# Fitting a helical minibinder to the PUA domain of an rRNA methyltransferase

A surface that mixes lysines and arginines with exposed aromatic rings poses an awkward chemical problem. Charged groups give up water reluctantly unless offered polar partners, while rings generally prefer nonpolar cover, and a binder has to reconcile these demands within a small area. The site here belonged to the PUA domain of ribosomal RNA large subunit methyltransferase I from Escherichia coli O157:H7, and the binder was a helical protein of 92 residues.

Target sequence: SVRLVLAKGREKSLLRRHPWVFSGAVARMEGKASLGETIDIVDHQGKWLARGAYSPASQIRARVWTFDPSESIDIAFFSR

Starting binder: MSGLSKEEILAILERYRERLERAKSLKEKLRLLKELRRSELFKEYAKEVFSDSEVREVESIAENAPPGDEEAKKFVSYYALDIVDQIEGELE

Structure prediction before any mutation:
Amino acid sequence: SVRLVLAKGREKSLLRRHPWVFSGAVARMEGKASLGETIDIVDHQGKWLARGAYSPASQIRARVWTFDPSESIDIAFFSR
Amino acid sequence: MSGLSKEEILAILERYRERLERAKSLKEKLRLLKELRRSELFKEYAKEVFSDSEVREVESIAENAPPGDEEAKKFVSYYALDIVDQIEGELE
Repeated sequence: SVRLVLAKGREKSLLRRHPWVFSGAVARMEGKASLGETIDIVDHQGKWLARGAYSPASQIRARVWTFDPSESIDIAFFSR
Repeated sequence: MSGLSKEEILAILERYRERLERAKSLKEKLRLLKELRRSELFKEYAKEVFSDSEVREVESIAENAPPGDEEAKKFVSYYALDIVDQIEGELE
């Protein structure tokens, strides 16, 4: 799966559950994703932080939809 | 350092959060981001993670957004909060 790897120090917002990953916070991307695809967001050491929707051309590079690694997109998710 | 105690800095950050929440327009929120970038707190605690040039680039992009752009307002607000969180994290 695709991983969006954050630069050191930039994980603090996600740890506080702020829902956006800014383009400047991204150190690198492992894999390729298109607009709207679900990606994993990890810290600089590879620790999983969140899962969100990817926007390759946006300054908001990812929008978090879950901080729970067991949660997946389905009908129950959209009811939340 | 700046000569401010941890307690004084936390109070300044909390007031900043309140001002950011109350700001209703993109222009108001952008002014608050610029104020934060120019502050001694940013220079002392945030510049190693949020380079001055990165923040100026964000400001420039937001300045070019339509005035009523709700996504741009949220963008600036969350970006400023990320910086506040970085400063707060350096105090601990």

All structures and outcomes below were computed rather than measured, so each verdict on binding is a prediction from the score of a modeled interface. Every trial was built on and compared with the best design so far, called the reference. The first reference was the starting binder, which could not be placed on the target with confidence.

## Trial 1: E54I

E54I, in binder helix 4, was about level with the reference by the score and was not kept. It exchanged a carboxylate for a branched hydrocarbon, but neither version docked reliably, so there were no contacts to compare.

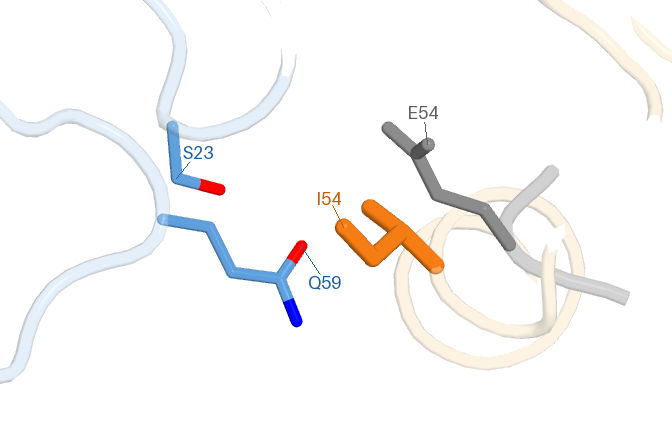
E54I with the old binder laid onto the new pose, showing the old side chain in gray, the new one in orange, and target Ser23 and Gln59 in blue. In every panel, a dashed line is a polar contact in that particular model; a bond that most other predictions lack is treated as absent in the text.

## Trial 2: D82I

By the score, D82I in helix 5 was inferior, and the binder retained Asp82. Placement was uncertain both with and without the acid, so the setback could not be traced to a particular interaction.

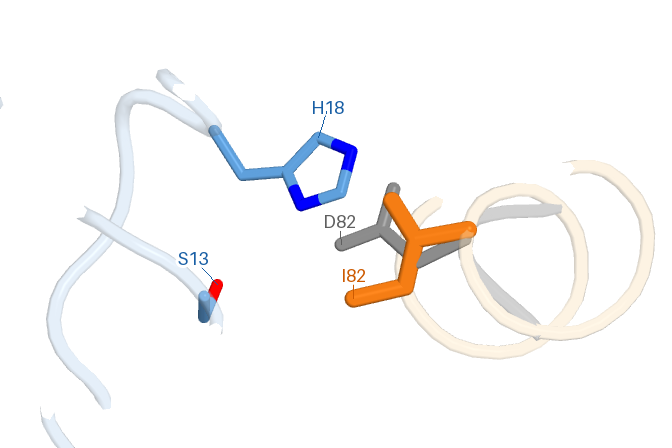
D82I near target Ser13 and His18, with the old binder laid onto the new pose.

## Trial 3: K74M

The helix 5 mutation K74M left the score essentially unchanged. Binder Met74 lay against target Trp20, a reasonable partner for a flexible nonpolar chain, but the contact brought no clear advantage and the starting design remained the reference.

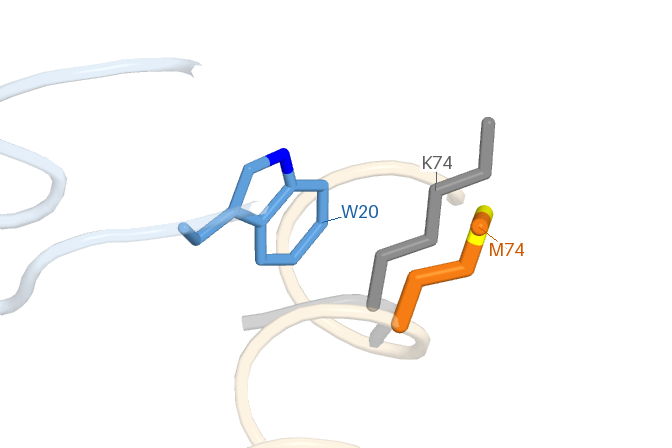
K74M beside target Trp20.

## Trial 4: D82Y

D82Y proved inferior by the score and was dropped. The binder still had no dependable placement. Since an aromatic and an aliphatic replacement had both fared poorly, the small size or charge of its Asp82 seemed to matter.

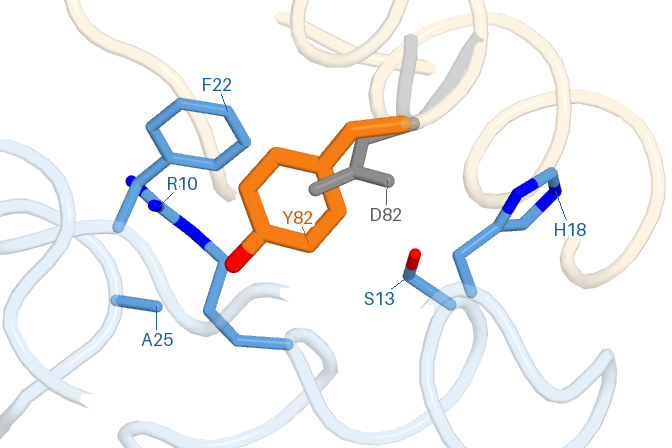
D82Y with target Arg10, Ser13, His18, Phe22 and Ala25.

## Trial 5: F75M

F75M, also in helix 5, was superior by the score and became the reference. The previously unsettled binder now took a confident position, with its Met75 against target Trp20, Phe22 and Ile60. Methionine keeps much of phenylalanine's hydrophobic character while being far more flexible, so it may have fitted a patch that the rigid ring could not.

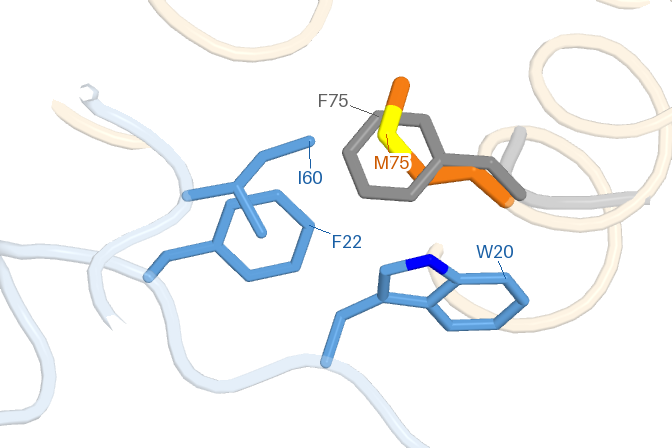
F75M with target Trp20, Phe22 and Ile60, the old binder superposed on the new pose.

## Trial 6: E54M

With Met75 in place, E54M was inferior by the score and was discarded. In the reference, binder Glu54 formed a salt bridge with target Arg10 and touched Phe22 and Gly24. Methionine could not supply that charge pairing, and the docking became uncertain. The earlier E54I probably cost little because the starting design had no settled interface to lose.

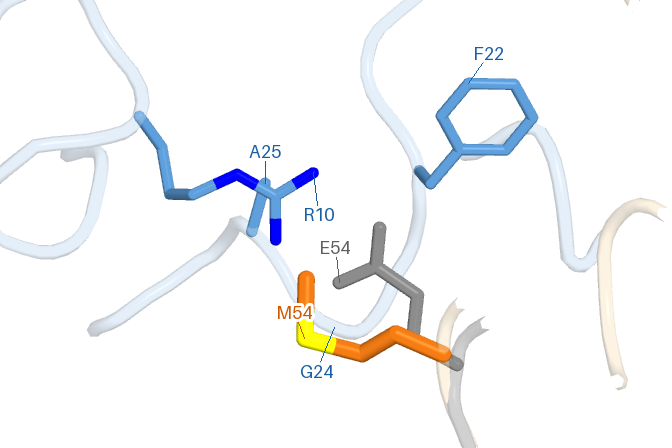
E54M laid onto the earlier design's pose, with target Arg10, Phe22, Gly24 and Ala25.

## Trial 7: Q86Y

Q86Y, late in helix 5, gave a design superior by the score and was carried forward. Binder Gln86 had only grazed target Lys12, whereas Tyr86 rested on target Gly9. Glycine leaves the backbone exposed, which plausibly suited a flat ring.

The binder also shifted. Its Val58 reached target Gln59 and its Tyr78 reached Phe22, while its Val49 lost a backbone hydrogen bond to target Arg10 and its Arg17 approached the similarly charged target Arg16. The gain may therefore have reflected the whole rearrangement.

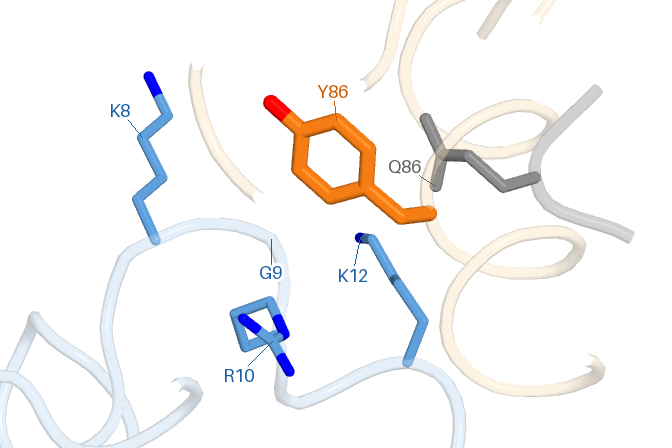
Q86Y with target Lys8, Gly9, Arg10 and Lys12.

## Trial 8: V49S

V49S, in helix 3, was far superior by the score and took over as the reference. Binder Val49 had simply leaned on target Arg10. Ser49 hydrogen-bonded to that arginine through its side chain and restored the backbone bond as well, suggesting that a small hydroxyl-bearing residue allowed a closer polar fit.

Elsewhere, binder Glu54 gained a hydrogen bond to the backbone of target Gly24, although some packing was lost, including that of binder Tyr78 on target Phe22.

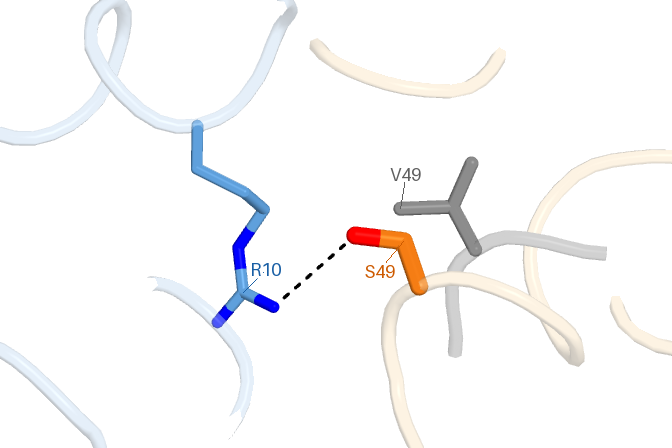
V49S beside target Arg10.

## Trial 9: S49T

S49T came out far inferior by the score, so serine stayed. Binder Thr49 touched target Arg10 without the hydrogen bonds, and binder Met75 lost contact with target Ile60. Threonine also carries a hydroxyl, but it branches at the beta carbon as valine does, and that extra methyl probably obstructed the geometry available to serine.

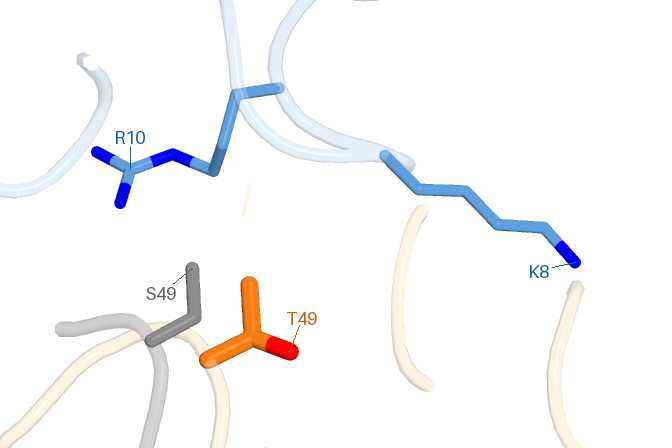
S49T with target Lys8 and Arg10.

## Trial 10: K74E and I83M

Together, the helix 5 mutations K74E and I83M roughly tied with the reference by the score, and neither was kept. Binder Glu74 packed against target Trp20, which Lys74 had only brushed, while position 83 had no persistent target contact in either form. Binder Asp82 gained a salt bridge to target Arg10 but lost its hydrogen bond to Ser13. Such exchanges may have canceled out, though the effects of the two mutations could not be separated.

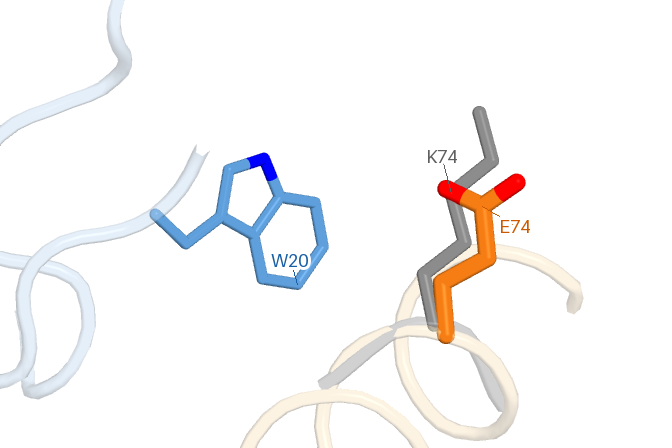
K74E beside target Trp20, with the old binder laid onto the new pose.

## Trial 11: K74H

The score hardly moved with K74H, and the reference stood. Binder His74 made fuller contact with target Trp20, and helix 4 gained interactions with target Gln59 while giving up others with Phe22 and Gly24. Methionine, glutamate and histidine at binder position 74 had now all reached the tryptophan without a clear benefit.

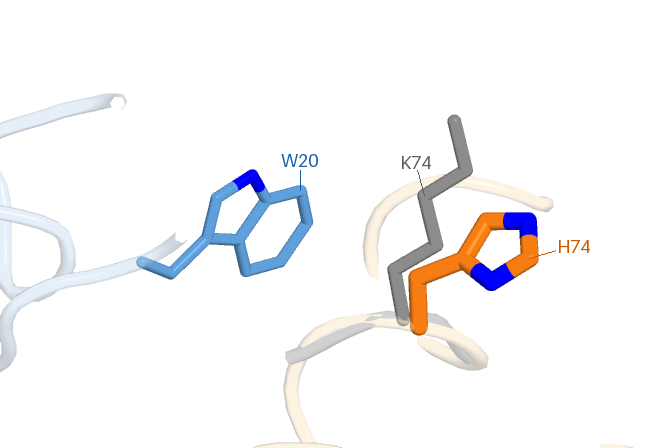
K74H beside target Trp20, the old binder superposed on the new pose.

## Trial 12: E57K and L81P

Combining E57K in helix 4 with L81P in helix 5 was inferior by the score, and the pair was set aside. Binder Lys57 touched target Gln59 as the glutamate had, and Pro81 sat against target His18, which leucine had scarcely reached. However, binder Glu54 and Val58 both came away from target Phe22. Proline lacks the amide hydrogen that sustains a helix, making it a plausible culprit, but it was not tested alone.

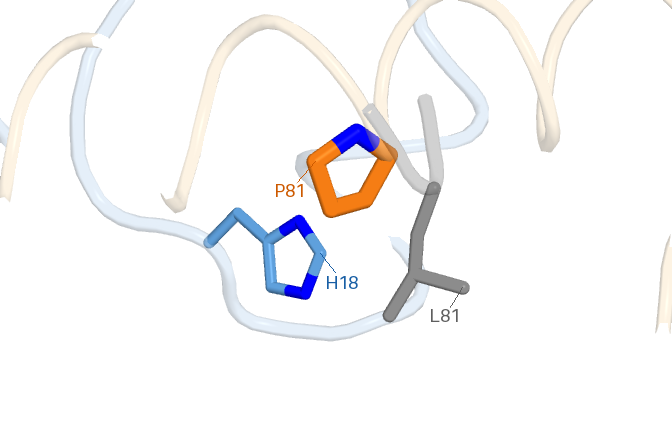
L81P beside target His18.

## Trial 13: Y78H

Y78H made the design far inferior by the score and was rejected. From helix 5, binder Tyr78 had spanned target His18, Pro19 and Trp20, and the smaller, more polar histidine no longer reached the proline. Binder Glu71 also lost its packing on target Trp20, Met75 its contact with Ile60, and Ser49 its side-chain bond to Arg10. The larger ring apparently helped seat the binder well beyond its own neighborhood.

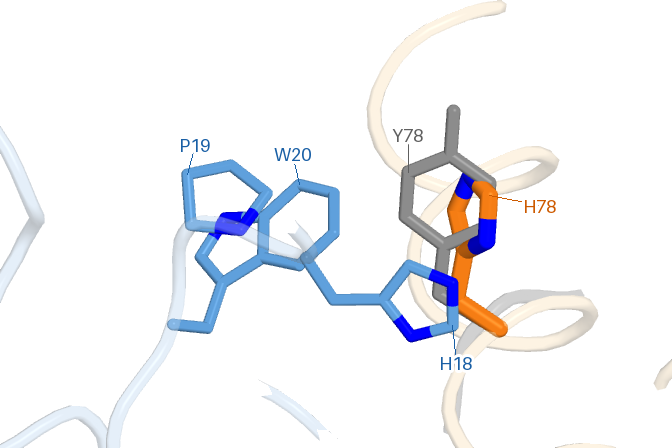
Y78H with target His18, Pro19 and Trp20.

## Trial 14: S49W

By the score, S49W was far inferior, and it was not retained. In place of serine's hydrogen bonds to target Arg10, binder Trp49 lay against target Lys12 and Arg16, with a backbone hydrogen bond to the latter. The binder moved, and its Phe50 and Glu54 also switched from Arg10 to Arg16. The indole was probably too bulky for the original arrangement, and the substitute contacts did not compensate.

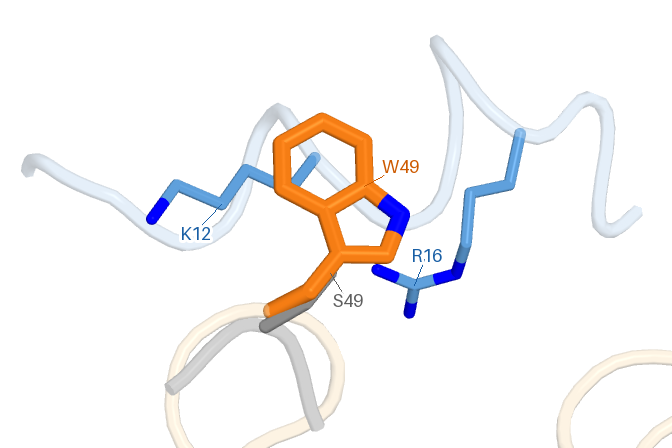
S49W with target Lys12 and Arg16, the old binder laid onto the new pose.

## Trial 15: D82K

The charge reversal D82K was far inferior by the score, leaving the reference unchanged. Binder Asp82 had hydrogen-bonded to target Ser13 and His18, whereas the lysine variant could not be docked reliably. Lysine's ammonium group cannot accept hydrogen bonds and was likely repelled by this basic region. With the isoleucine and tyrosine results, this pointed to a preference for a short acid.

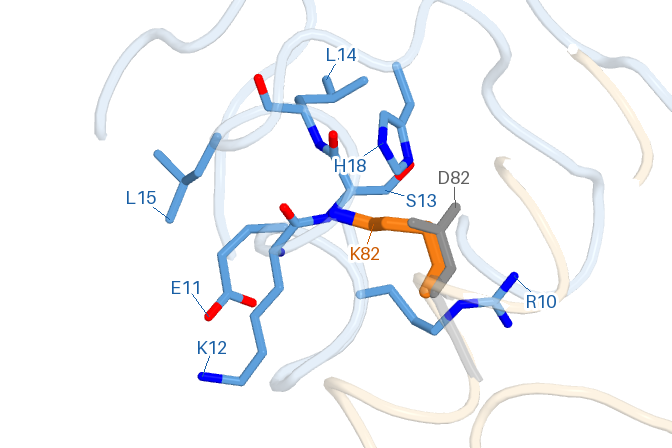
D82K laid onto the earlier design's pose, with target residues including Arg10, Lys12, Ser13 and His18.

## Trial 16: S49Y

S49Y was far inferior to the reference by the score and was dropped. Binder Tyr49 packed against target Arg16 and made a backbone hydrogen bond to it. In the shifted complex, serine's bonds to target Arg10 were gone, binder Phe50 had left that arginine, and binder Glu54 no longer bonded to target Gly24. As with tryptophan, a large ring seemed to displace the binder.

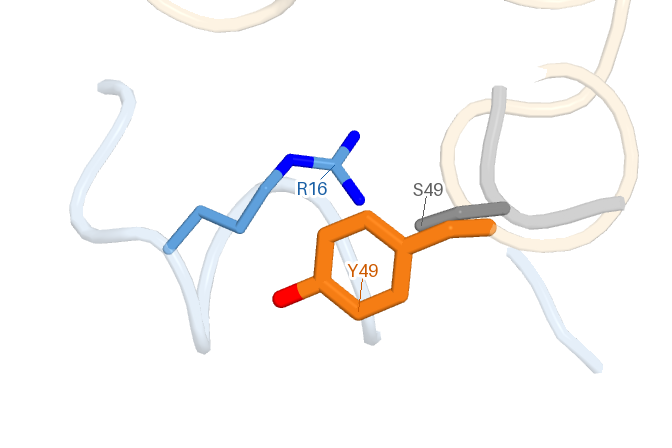
S49Y beside target Arg16, the old binder superposed on the new pose.

## Trial 17: E57R and V58I

The neighboring helix 4 mutations E57R and V58I were jointly superior by the score, and both entered the reference. Binder Arg57 maintained the contact with target Gln59, while Ile58 kept valine's contact with Phe22 and extended to Gln59. Binder Lys74 and Tyr78 gained packing on target Trp20 and Phe22, respectively, although Met75 left Ile60. The salt bridge to target Arg10 passed from binder Glu54 to Asp82.

Isoleucine's extra carbon may have filled the interface better, but neither mutation was tried alone, so the credit belonged to the pair.

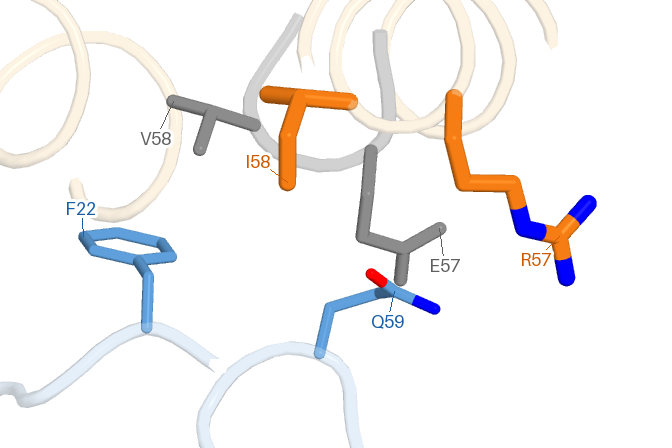
V58I and E57R with target Phe22 and Gln59.

## Trial 18: F50H and D85P

F50H, in a binder loop, and D85P, in helix 5, yielded a design inferior by the score, and neither was adopted. Binder His50 stayed against target Arg10 and added a hydrogen bond, but binder Ser49 lost its side-chain bond to the same residue.

Binder Asp85 had hydrogen-bonded to target Ser13 and His18 and formed a salt bridge with Arg16. Pro85 offered only packing, against target Lys12, Ser13 and Arg16. The lost polar interactions or a strained helix could explain the result, though a cost from F50H could not be excluded.

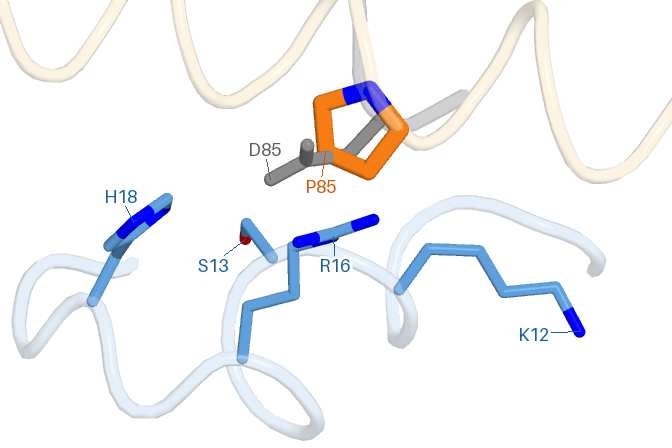
D85P with target Lys12, Ser13, Arg16 and His18.

## Trial 19: A23T

A23T was comparable to the reference by the score and was not carried forward. This binder loop position made no lasting contact with the target as either alanine or threonine, consistent with the lack of effect.

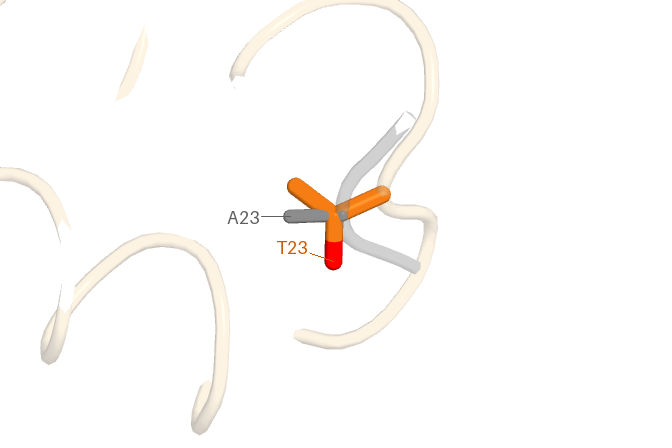
A23T, with no target residue close enough to be drawn.

## The resulting design

The best design overall came from trial 17 and carried V49S, E57R, V58I, F75M and Q86Y. It was far superior to the starting binder by the score, and its interface was predicted with confidence.

Final binder: MSGLSKEEILAILERYRERLERAKSLKEKLRLLKELRRSELFKEYAKESFSDSEVRRIESIAENAPPGDEEAKKMVSYYALDIVDYIEGELE

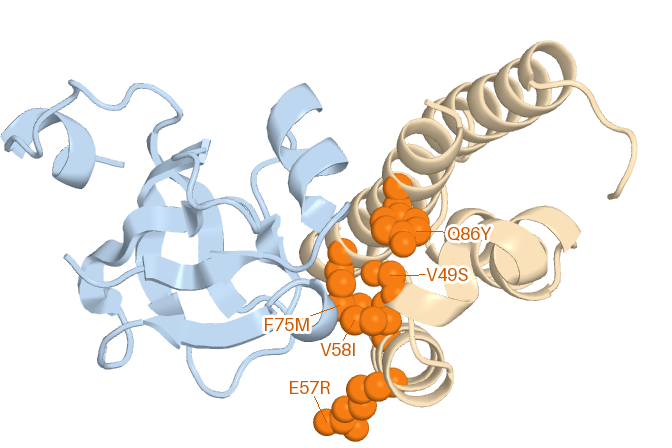
The whole final complex, with the target in pale blue, the binder in pale orange and the side chains that differ from the start as orange spheres.

## What this target wants from a binder

Along the target's basic stretch, the predictions favored compact polar partners. Binder Ser49 hydrogen-bonded to target Arg10, with binder Phe50 packed alongside and Asp82 supplying the countercharge. Binder Asp85 engaged target Ser13, His18 and Arg16, and binder Glu88 also paired with Arg16, although Asp85 was changed only in a pair and Glu88 never. Binder Glu54 added a hydrogen bond to the backbone of target Gly24.

Over the aromatic patch, the models favored adaptable nonpolar chains and a broad ring: binder Met75 and Ile58 on target Phe22, and binder Tyr78 across target His18, Pro19, Trp20 and Phe22. Ile58 was supported only in combination with Arg57, both touching target Gln59. Binder Tyr86 provided further cover over target Gly9 and Arg10.

The predictions disfavored branched or bulky residues at binder position 49, loss of the acid at 82, methionine at 54 and histidine at 78. Prolines in helix 5 also looked risky, though they appeared only in paired mutations. Changes at binder positions 23, 74 and 83 made little apparent difference. Overall, predicted binding was best when packing was added with the hydrogen bonds around target Arg10 in place.